# Reviewing a nanobody against ribosomal protein uL24c

A phenylalanine on a β-strand, with isoleucines and lysines nearby, is the landmark of this site on large ribosomal subunit protein uL24c from Pyropia yezoensis. The binder is a 122-residue nanobody. Every structure and every change in binding described here is a computational prediction, not a measurement.

Target sequence: MKGPSKTTKNNTKIKLKKGDLVQVISGSDKTKTGEIIAIIYKTNKVIVKGINLKVKHKKPQQEGETGEIIKFEAPIHTSNVMLFSEQNNIASRSSVIINDKGQKIRKLKKTGELIK

Starting nanobody: QVQLVESGGGLVQAGGSLRLSCAASGSVSFILVMGWYRQAPGKQRELVAVITASGNTQYADSVEGRSTISSDNAKNTVYLQLSSLKPEDTAVYYCNALLYDEDNDDAIYDYWGQGTQVTVSS

Predicted complex (target, then binder):
């Protein structure tokens, strides 16, 4: 059987980091915010707390009986989120700058806020 | 492929405690949910406890207050601490994991371990 091993090389320049606060900018969760809990570099996806919730069902044993319901966050593509400034209540793209110590940091384009 | 390997089962006296471990090995992409189910003789498999990638936990009513689920993400391992064990807790305990397969059209697969016997004697 031909394996669908369509592995994308992990050299994508994802600017988002674990712990970032982001806002969903498209889809059914649009406008919701949450903290990034994981980044999946191969497919350019993130897992955001409280966002893209799916359920795992266990079939009911009897008619009318409710099965088990487990809610979990499923990955969402990074194109569907932006960094969110709580201070200014606005989503913004970012750029990478070099600070006085030669370290790369991120700057929100709309607010000028610096984040690590 | 992914394998789930359970350990920590065995015979224990009522009122005792056990710590179950489950390690995921192989080509593990990303674990979305990991946890434990159990099946007693003549019964259907039932949830015991789960933990999600976000750290959210859920416990069956029958073990809430006397069980703790935790994870070590660096080792792709989940632990279940059971205390105040009762004969009713006698069952085969199965590890379960929902994995995101980033190599296969974002598929989510459900993996099961082979189970570990827990027997609580009165």
């Amino acid at each position: 059987m031909k394996g669908p091993s369509k592995t994308t090389k992990n050299n994508t320049k994802i600017k988002l980091k674990k712990g970032d606060l982001v806002q969903v900018i498209s889809g059914s969760d649009k406008t919701k915010t949450g903290e990034i809990i994981a980044i999946i570099y191969k497919t350019n996806k993130v897992i955001v707390k409280g966002i893209n919730l799916k359920v795992k069902h266990k079939k009911p044993q009897q008619e009318g009986e409710t099965g088990e319901i487990i809610k979990f966050e499923a990955p969402i593509h990074t194109s569907n989120v932006m960094l969110f400034s709580e201070q200014n209540n606005i989503a913004s793209r970012s750029s990478v700058i070099i600070n006085d110590k030669g370290q790369k940091i991120r700057k929100l384009k709309k607010t000028g806020e610096l984040i690590k | 492929q992914v394998q789930l390997v359970e350990s920590g089962g065995g015979l224990v006296q009522a009122g005792g405690s056990l710590r179950l471990s489950c390690a995921a090995s192989g080509s593990v992409s990303f674990i979305l949910v990991m946890g434990w189910y159990r099946q007693a003789p003549g019964k259907q498999r039932e949830l015991v406890a789960v933990i999600t990638a976000s750290g959210n936990t859920q416990y069956a009513d029958s073990v809430e207050g006397r069980s703790t689920i935790s994870s070590d993400n660096a080792k792709n391992t989940v632990y279940l601490q059971l205390s105040s064990l009762k004969p009713e807790d006698t069952a085969v305990y199965y590890c379960n994991a929902l994995l995101y397969d980033e190599d296969n059209d974002d598929a989510i697969y459900d993996y099961w371990g082979q189970g570990t016997q827990v027997t609580v004697s009165s």

Numbering runs sequentially along each chain, without an antibody scheme. At the outset, the nanobody's Leu32, Val33, Thr52, Leu98 and Ile108 gather around that phenylalanine, target Phe72, while acidic CDR3 residues pair with target Lys42, Lys45 and Lys56. Each candidate is built on the current lead and compared with it. Swaps always refer to the nanobody.

## 1. Ala53Leu

Ala53 in CDR2 only grazes target Ile37. Leucine here is predicted to be beneficial, and the candidate becomes the current lead. Leu53 rests against target Ile37 and Ile47, although binder Phe30 loses its contact with Ile47. The longer side chain probably covers a hydrophobic patch that alanine leaves exposed.

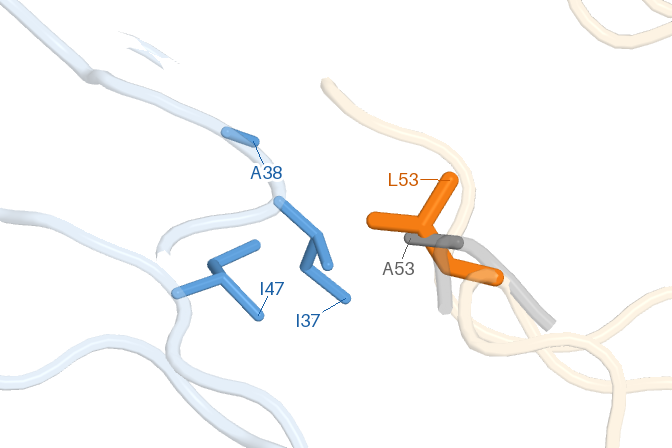
Ala53Leu near target Ile37, Ala38 and Ile47, with the old side chain in gray, the new one in orange and target residues in blue. Only one of the repeated predictions is pictured each time, with dashes for its possible hydrogen bonds; the text goes by what most predictions agree on, which may be fewer bonds.

## 2. Phe30Ile

Phe30 in CDR1 lies against target Ala38 and Ile40. The predicted effect of isoleucine is neutral, so the lead stands. Ile30 keeps Ile40 and trades Ala38 for Ile47, suggesting that this patch does not need an aromatic ring.

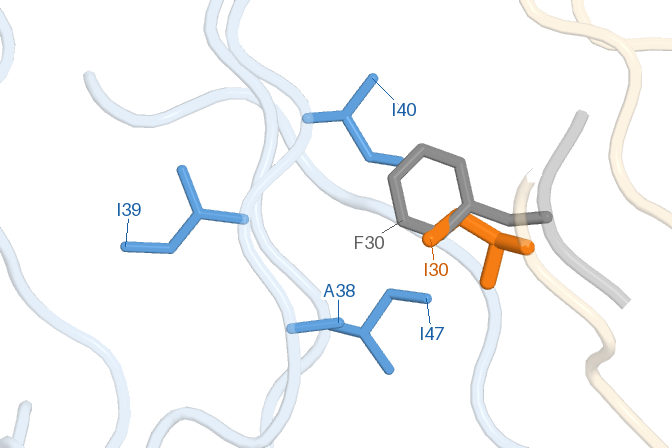
Phe30Ile beside target Ala38, Ile39, Ile40 and Ile47.

## 3. Ala107Ile

Ala107 in CDR3 has no consistent partner on the target. This swap is predicted to be neutral and is not kept. Isoleucine finds no partner either, and new contacts elsewhere, including a hydrogen bond from binder Gln58 to the target's Ile69 backbone, bring no net gain.

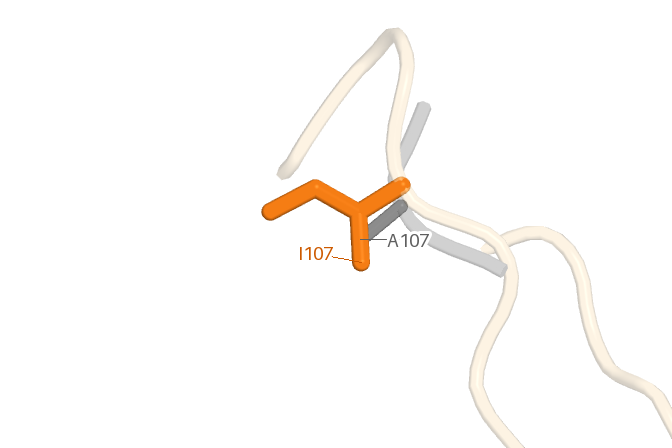
Ala107Ile, with no target residue close enough to be drawn.

## 4. Leu32Ile

Leu32 in CDR1 sits against target Phe72. Its isomer is predicted to be strongly deleterious. Ile32 still meets Phe72, so the contacts do not explain the loss. Branching nearer the backbone may suit this spot poorly.

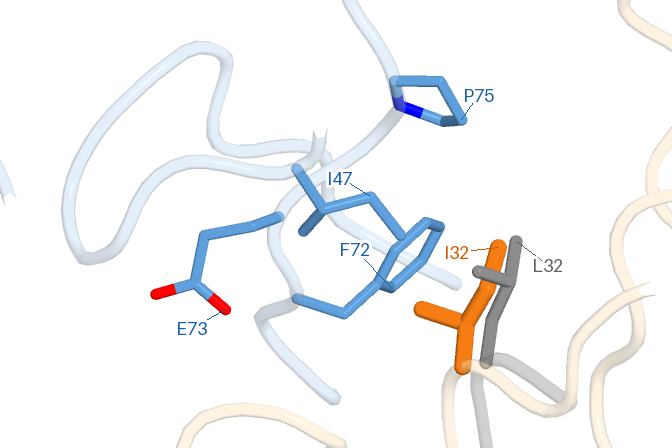
Leu32Ile among target Ile47, Phe72, Glu73 and Pro75.

## 5. Val33Ile/Val50Ile/Thr52Asp/Glu102Asp

Val33 in CDR1 touches target Phe72. In CDR2, Val50 touches target Ile70 and Thr52 touches both, while Glu102 in CDR3 lies along target Ile40 and Lys42. Together the swaps are predicted to be strongly deleterious, and the model cannot place the nanobody reliably. Extra bulk and a charge in a hydrophobic cluster are plausible causes, but no swap can be singled out.

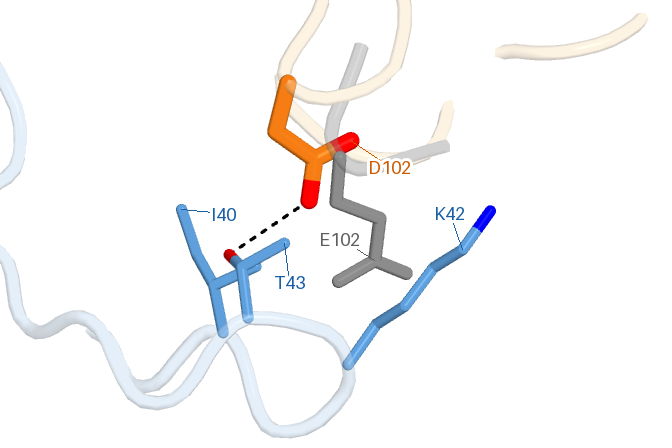
Glu102Asp near target Ile40, Lys42 and Thr43.

## 6. Asn56Ser

Asn56 in CDR2 brushes target Ile70. Shortening it to serine is predicted to be deleterious. Ser56 makes no lasting contact, though losing so light a touch is a weak explanation.

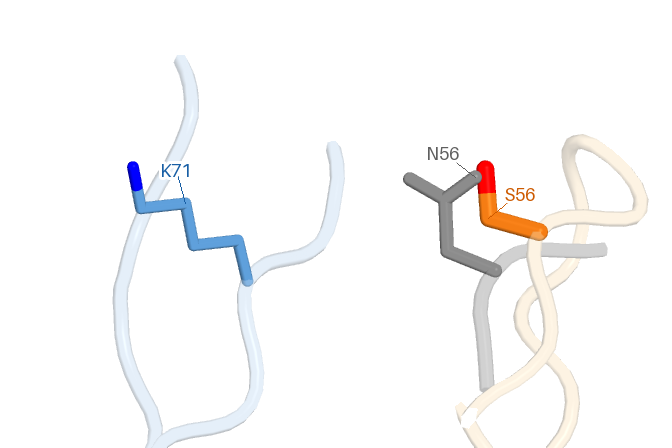
Asn56Ser near target Lys71.

## 7. Leu32Phe

An aromatic ring replaces the leucine that meets target Phe72. The prediction is strongly deleterious. Phe32 keeps that contact, but the nanobody shifts: its Val33 and Thr52 leave Phe72, and its Leu53 leaves target Ile47. The ring appears too large to fit without displacing its neighbors.

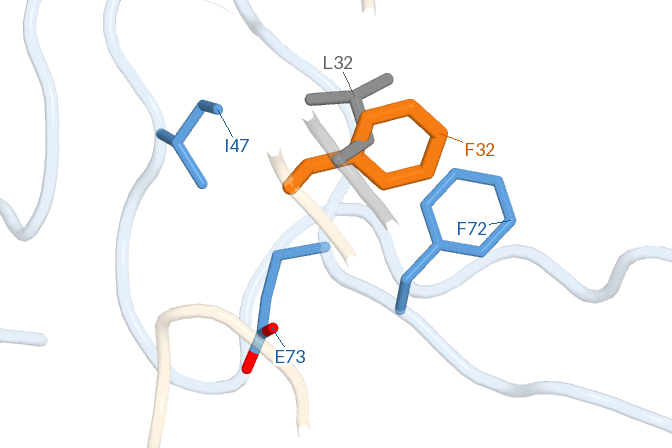
Leu32Phe beside target Ile47, Phe72 and Glu73.

## 8. Ser54Met/Thr57Glu/Asp103Gln/Asp106Ile

In CDR2, Ser54 hydrogen-bonds to target Glu73 and Thr57 skims target Ile70. In CDR3, Asp103 and Asp106 form salt bridges with target Lys42 and Lys45, respectively. This set is predicted to be strongly deleterious.

Met54 lies against target Ile37, Lys49 and Glu73 without the hydrogen bond. Gln103 only grazes Lys42, Glu57 and Ile106 have no stable partners, and binder Thr52 leaves target Phe72. The lost polar pairings probably matter, although their shares cannot be separated.

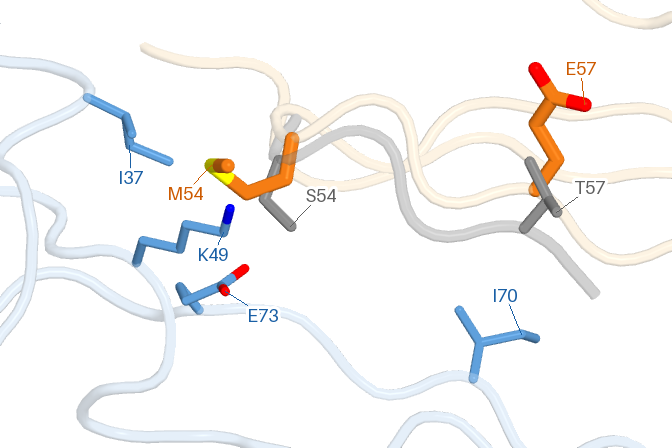
Ser54Met and Thr57Glu with target Ile37, Lys49, Ile70 and Glu73.

## 9. Leu32Gln

The leucine against target Phe72 now becomes a polar residue of similar size. Glutamine is predicted to be strongly deleterious, leaving no dependable binding arrangement. Alongside the isoleucine and phenylalanine results, this suggests that the position needs both leucine's shape and its nonpolar character.

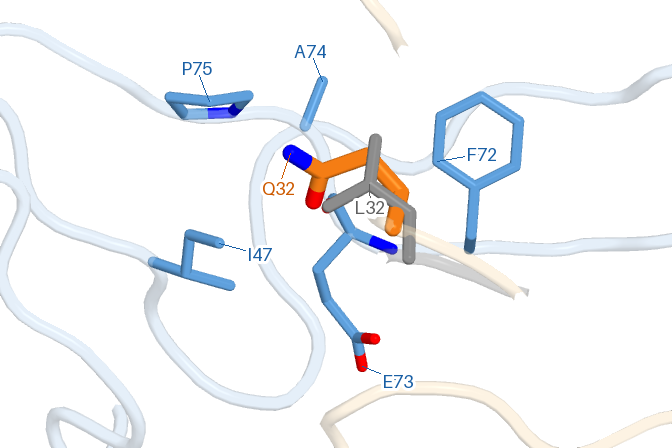
Leu32Gln among target Ile47, Phe72, Glu73, Ala74 and Pro75.

## 10. Ser54Asp

Ser54, the hydrogen-bond partner of target Glu73, takes on a negative charge. A strongly deleterious effect is predicted. Asp54 touches target Ile37 and forms a salt bridge with target Lys49, but it also sits close to the like-charged Glu73. Binder Thr52 loses target Phe72, and binder Leu53 loses Ile37. Repulsion and disturbed packing likely outweigh the new bridge.

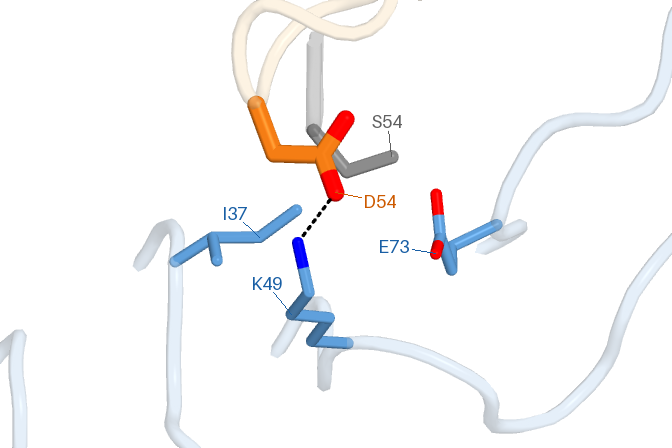
Ser54Asp near target Ile37, Lys49 and Glu73.

## 11. Phe30Ile/Leu32Asn/Tyr100Thr/Asp106Trp

Phe30 contacts target Ala38 and Ile40, Leu32 meets target Phe72, Tyr100 in CDR3 covers target Ile40 and Pro75, and Asp106 pairs with target Lys45. The combination is predicted to be strongly deleterious, with no trustworthy model of the complex. Phe30Ile is neutral alone, and the other results at position 32 make Leu32Asn a suspect, but its effect is not isolated.

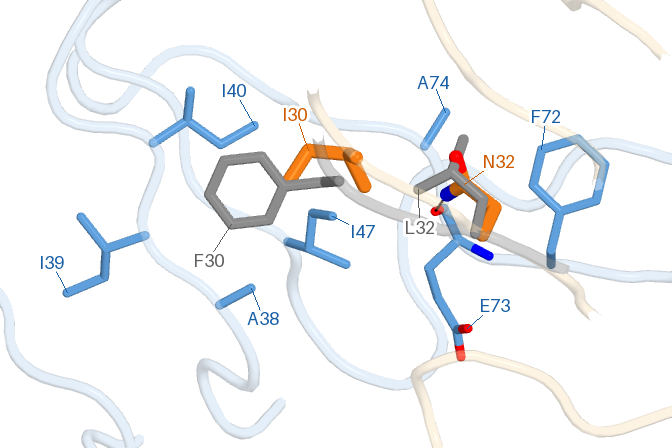
Leu32Asn and Phe30Ile near target Ala38, Ile40, Ile47 and Phe72.

## 12. Asn56Arg

Asn56, in light contact with target Ile70, gives way to a long, positive side chain. The swap is predicted to be beneficial and joins Ala53Leu in the current lead. Arg56 lies along Ile70 and forms a salt bridge with target Glu73, while binder Phe30 picks up target Ile39. Arginine's nonpolar stem and charged tip seem to suit this mixed surface.

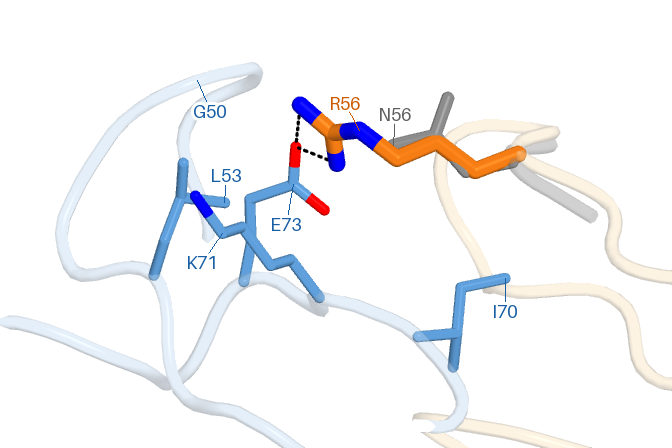
Asn56Arg near target Ile70, Lys71 and Glu73.

## 13. Ser54Val

Valine removes the hydroxyl through which Ser54 bonds to target Glu73. It is predicted to be deleterious. Val54 touches target Ile37, Lys49 and Glu73, but binder Thr52 and Arg56 lose target Ile70, and binder Phe30 loses target Ile39. New packing, including framework contacts with target Lys58 and Glu68, apparently cannot repay these losses and the missing hydrogen bond.

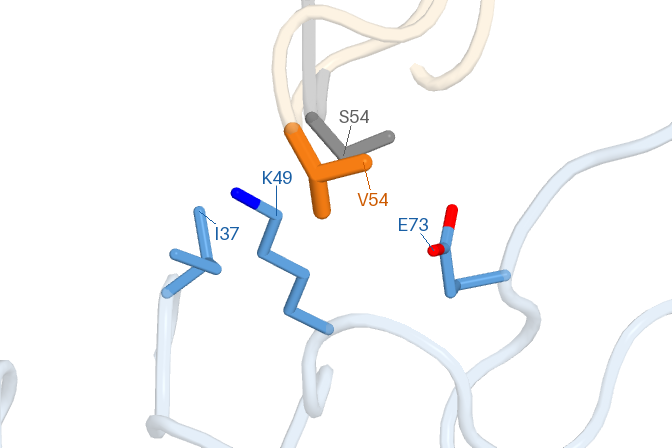
Ser54Val beside target Ile37, Lys49 and Glu73.

## 14. Ser54Arg

Here the serine bonded to target Glu73 is exchanged for a positive residue. The model predicts a strongly deleterious result. Arg54 forms a salt bridge with Glu73 but approaches the like-charged target Lys49, and binder Thr52 loses target Ile70 and Phe72.

With opposite charges flanking position 54, either sign meets a repulsive neighbor. Every replacement tried is also larger than serine and costs Thr52 some packing, which hints at limited room.

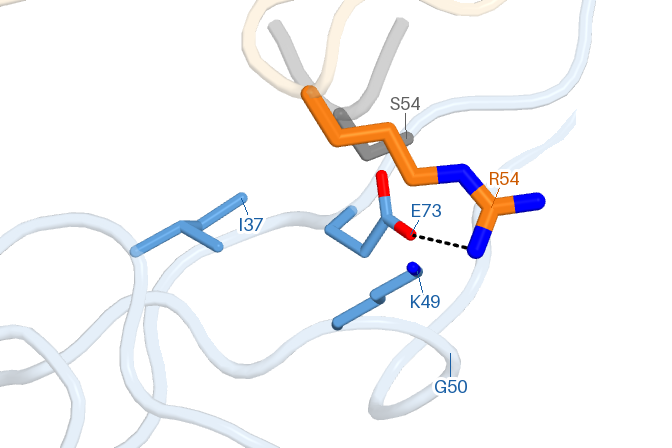
Ser54Arg near target Ile37, Lys49, Gly50 and Glu73.

## 15. Phe30Leu/Gln58Ala/Asn96Asp/Asp110Tyr

Phe30 spans target Ala38, Ile39 and Ile40, and Gln58 in CDR2 skims target Ile69 and Ile70. In CDR3, Asn96 hydrogen-bonds to target Lys56 and Asp110 forms a salt bridge with it. Overall the swaps are predicted to be neutral, and the lead is unchanged.

Leu30 trades Ile39 for target Ile47, and Ala58 stays in light contact. Asp96 takes over the bridge to Lys56, which Tyr110 merely brushes. Relocating the acid may preserve the pairing, though gains and losses could also cancel.

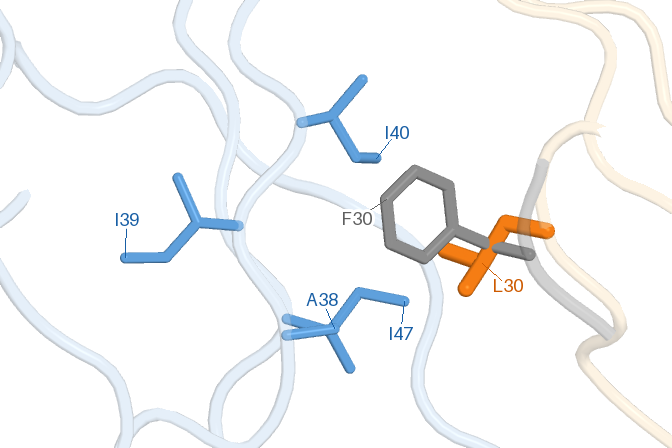
Phe30Leu beside target Ala38, Ile39, Ile40 and Ile47.

## 16. Thr52Val

Thr52 rests against target Ile70 and Phe72. Valine, nearly identical in shape, is predicted to be deleterious. Val52 keeps Phe72 but loses Ile70, as does binder Arg56, which now hydrogen-bonds to the target's Lys71 backbone. The threonine hydroxyl may help hold CDR2 in position.

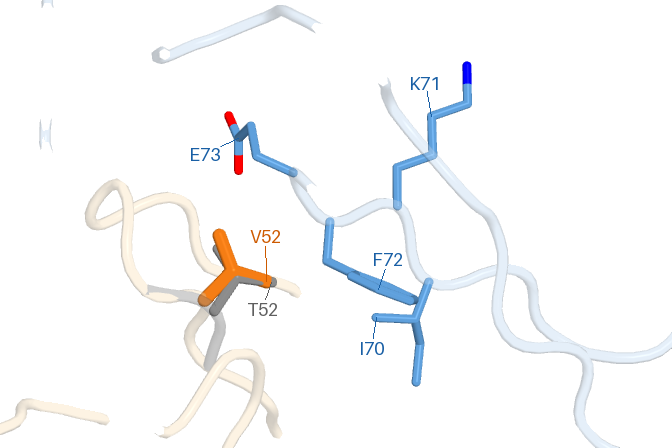
Thr52Val with target Ile70, Lys71, Phe72 and Glu73.

## 17. Thr57Val

Thr57 has only glancing contact with target Ile70. The same exchange here is predicted to be neutral and is not adopted. Val57 remains peripheral, which probably explains the tolerance. Binder Phe30 loses target Ile39 and binder Asp110 loses its bridge to target Lys56, at no evident cost.

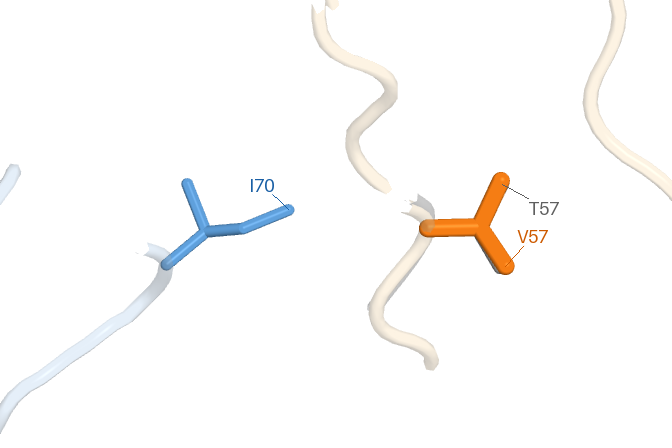
Thr57Val near target Ile70.

## 18. Thr57Ile/Gln58Arg/Tyr100Val/Asp105Pro

Thr57 brushes target Ile70, and Gln58 brushes target Ile69 and Ile70. Tyr100 covers target Ile40 and Pro75, while Asp105 in CDR3 has no regular partner. The group is predicted to be beneficial, and all four swaps enter the current lead.

Ile57 stays peripheral, Arg58 hydrogen-bonds to the backbone of target Glu68 and Ile69, and Val100 keeps only Pro75. Pro105 nestles against target Thr43, Lys45 and Pro75. Binder Glu102 exchanges its Ile40 contact for a backbone hydrogen bond to Thr43, and the Asp110 bridge to target Lys56 disappears. The new hydrogen bonds and a possibly stiffer, better-packed CDR3 could explain the gain, but no single swap can be credited.

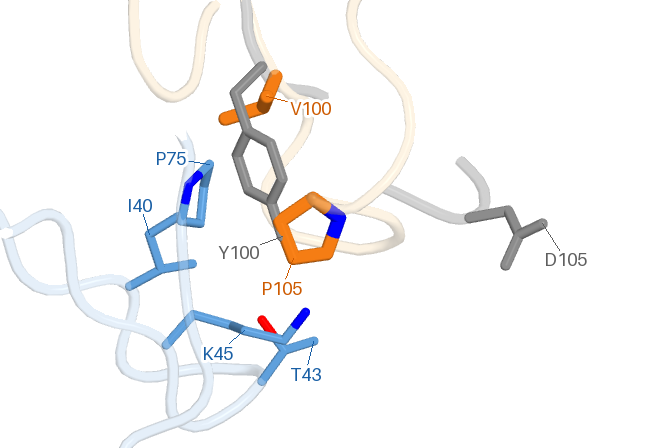
Tyr100Val and Asp105Pro with target Ile40, Thr43, Lys45 and Pro75.

## 19. Arg56Ser

Arg56 lies along target Ile70 and pairs with target Glu73. Serine is predicted to be neutral, so the lead retains arginine. Ser56 loses the salt bridge and only grazes Ile70, while binder Val50 gains target Ile69.

This is surprising, since serine falls below asparagine in candidate 6 and arginine rises above it in candidate 12. The swaps from candidate 18 may make the interface less dependent on position 56.

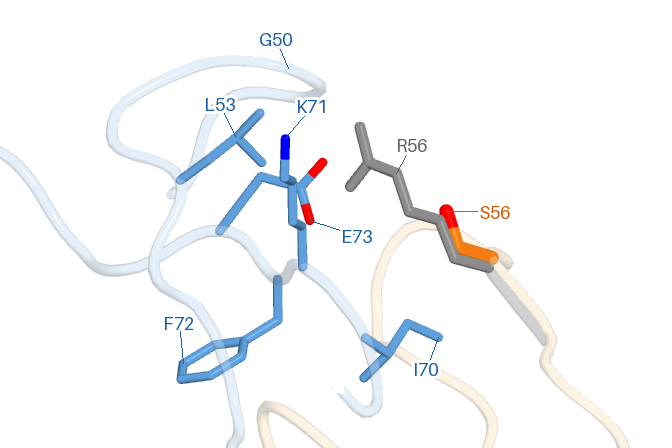
Arg56Ser near target Ile70, Lys71, Phe72 and Glu73.

## What the predictions favor

The best design is candidate 18, carrying Ala53Leu/Asn56Arg/Thr57Ile/Gln58Arg/Tyr100Val/Asp105Pro. These swaps are predicted to be strongly beneficial relative to the start, and the interface is modelled with confidence.

Final nanobody: QVQLVESGGGLVQAGGSLRLSCAASGSVSFILVMGWYRQAPGKQRELVAVITLSGRIRYADSVEGRSTISSDNAKNTVYLQLSSLKPEDTAVYYCNALLVDEDNPDAIYDYWGQGTQVTVSS

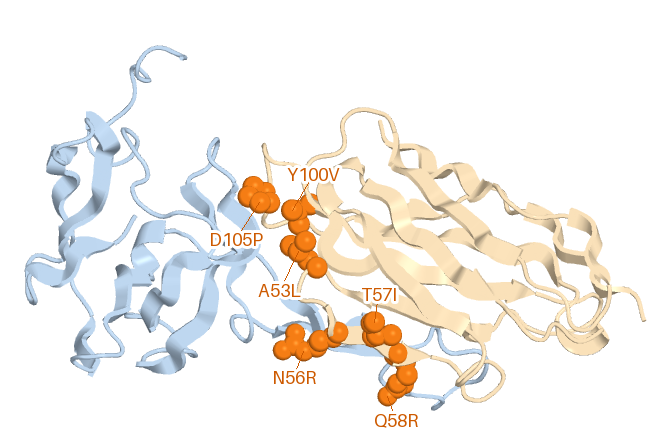
The whole final complex, with the target in pale blue, the nanobody in pale orange and side chains that differ from the start as orange spheres.

The predictions favor a closely fitted hydrophobic cluster around target Phe72, formed by binder Leu32, Val33, Thr52, Leu98 and Ile108. Leucine is preferred at 32, and threonine over valine at 52. Binder Leu53 covers target Ile37 and Ile47, while position 30 accepts more than one large hydrophobic side chain.

Around that core, the models favor a small, uncharged hydrogen-bond donor at binder position 54, facing target Glu73. Arginine at 56 can also reach Glu73, though its value depends on the surrounding swaps. Binder Arg58 along the target backbone and Pro105 near target Pro75 are supported as part of a group, and position 57 is fairly tolerant. The best design retains binder Asp103 and Asp106 opposite target Lys42 and Lys45, and Asn96 opposite target Lys56.

The predictions argue against changing the shape or polarity of binder Leu32, adding bulk or charge at Ser54, or pursuing a salt bridge that brings a like charge close and loosens the packing around target Phe72.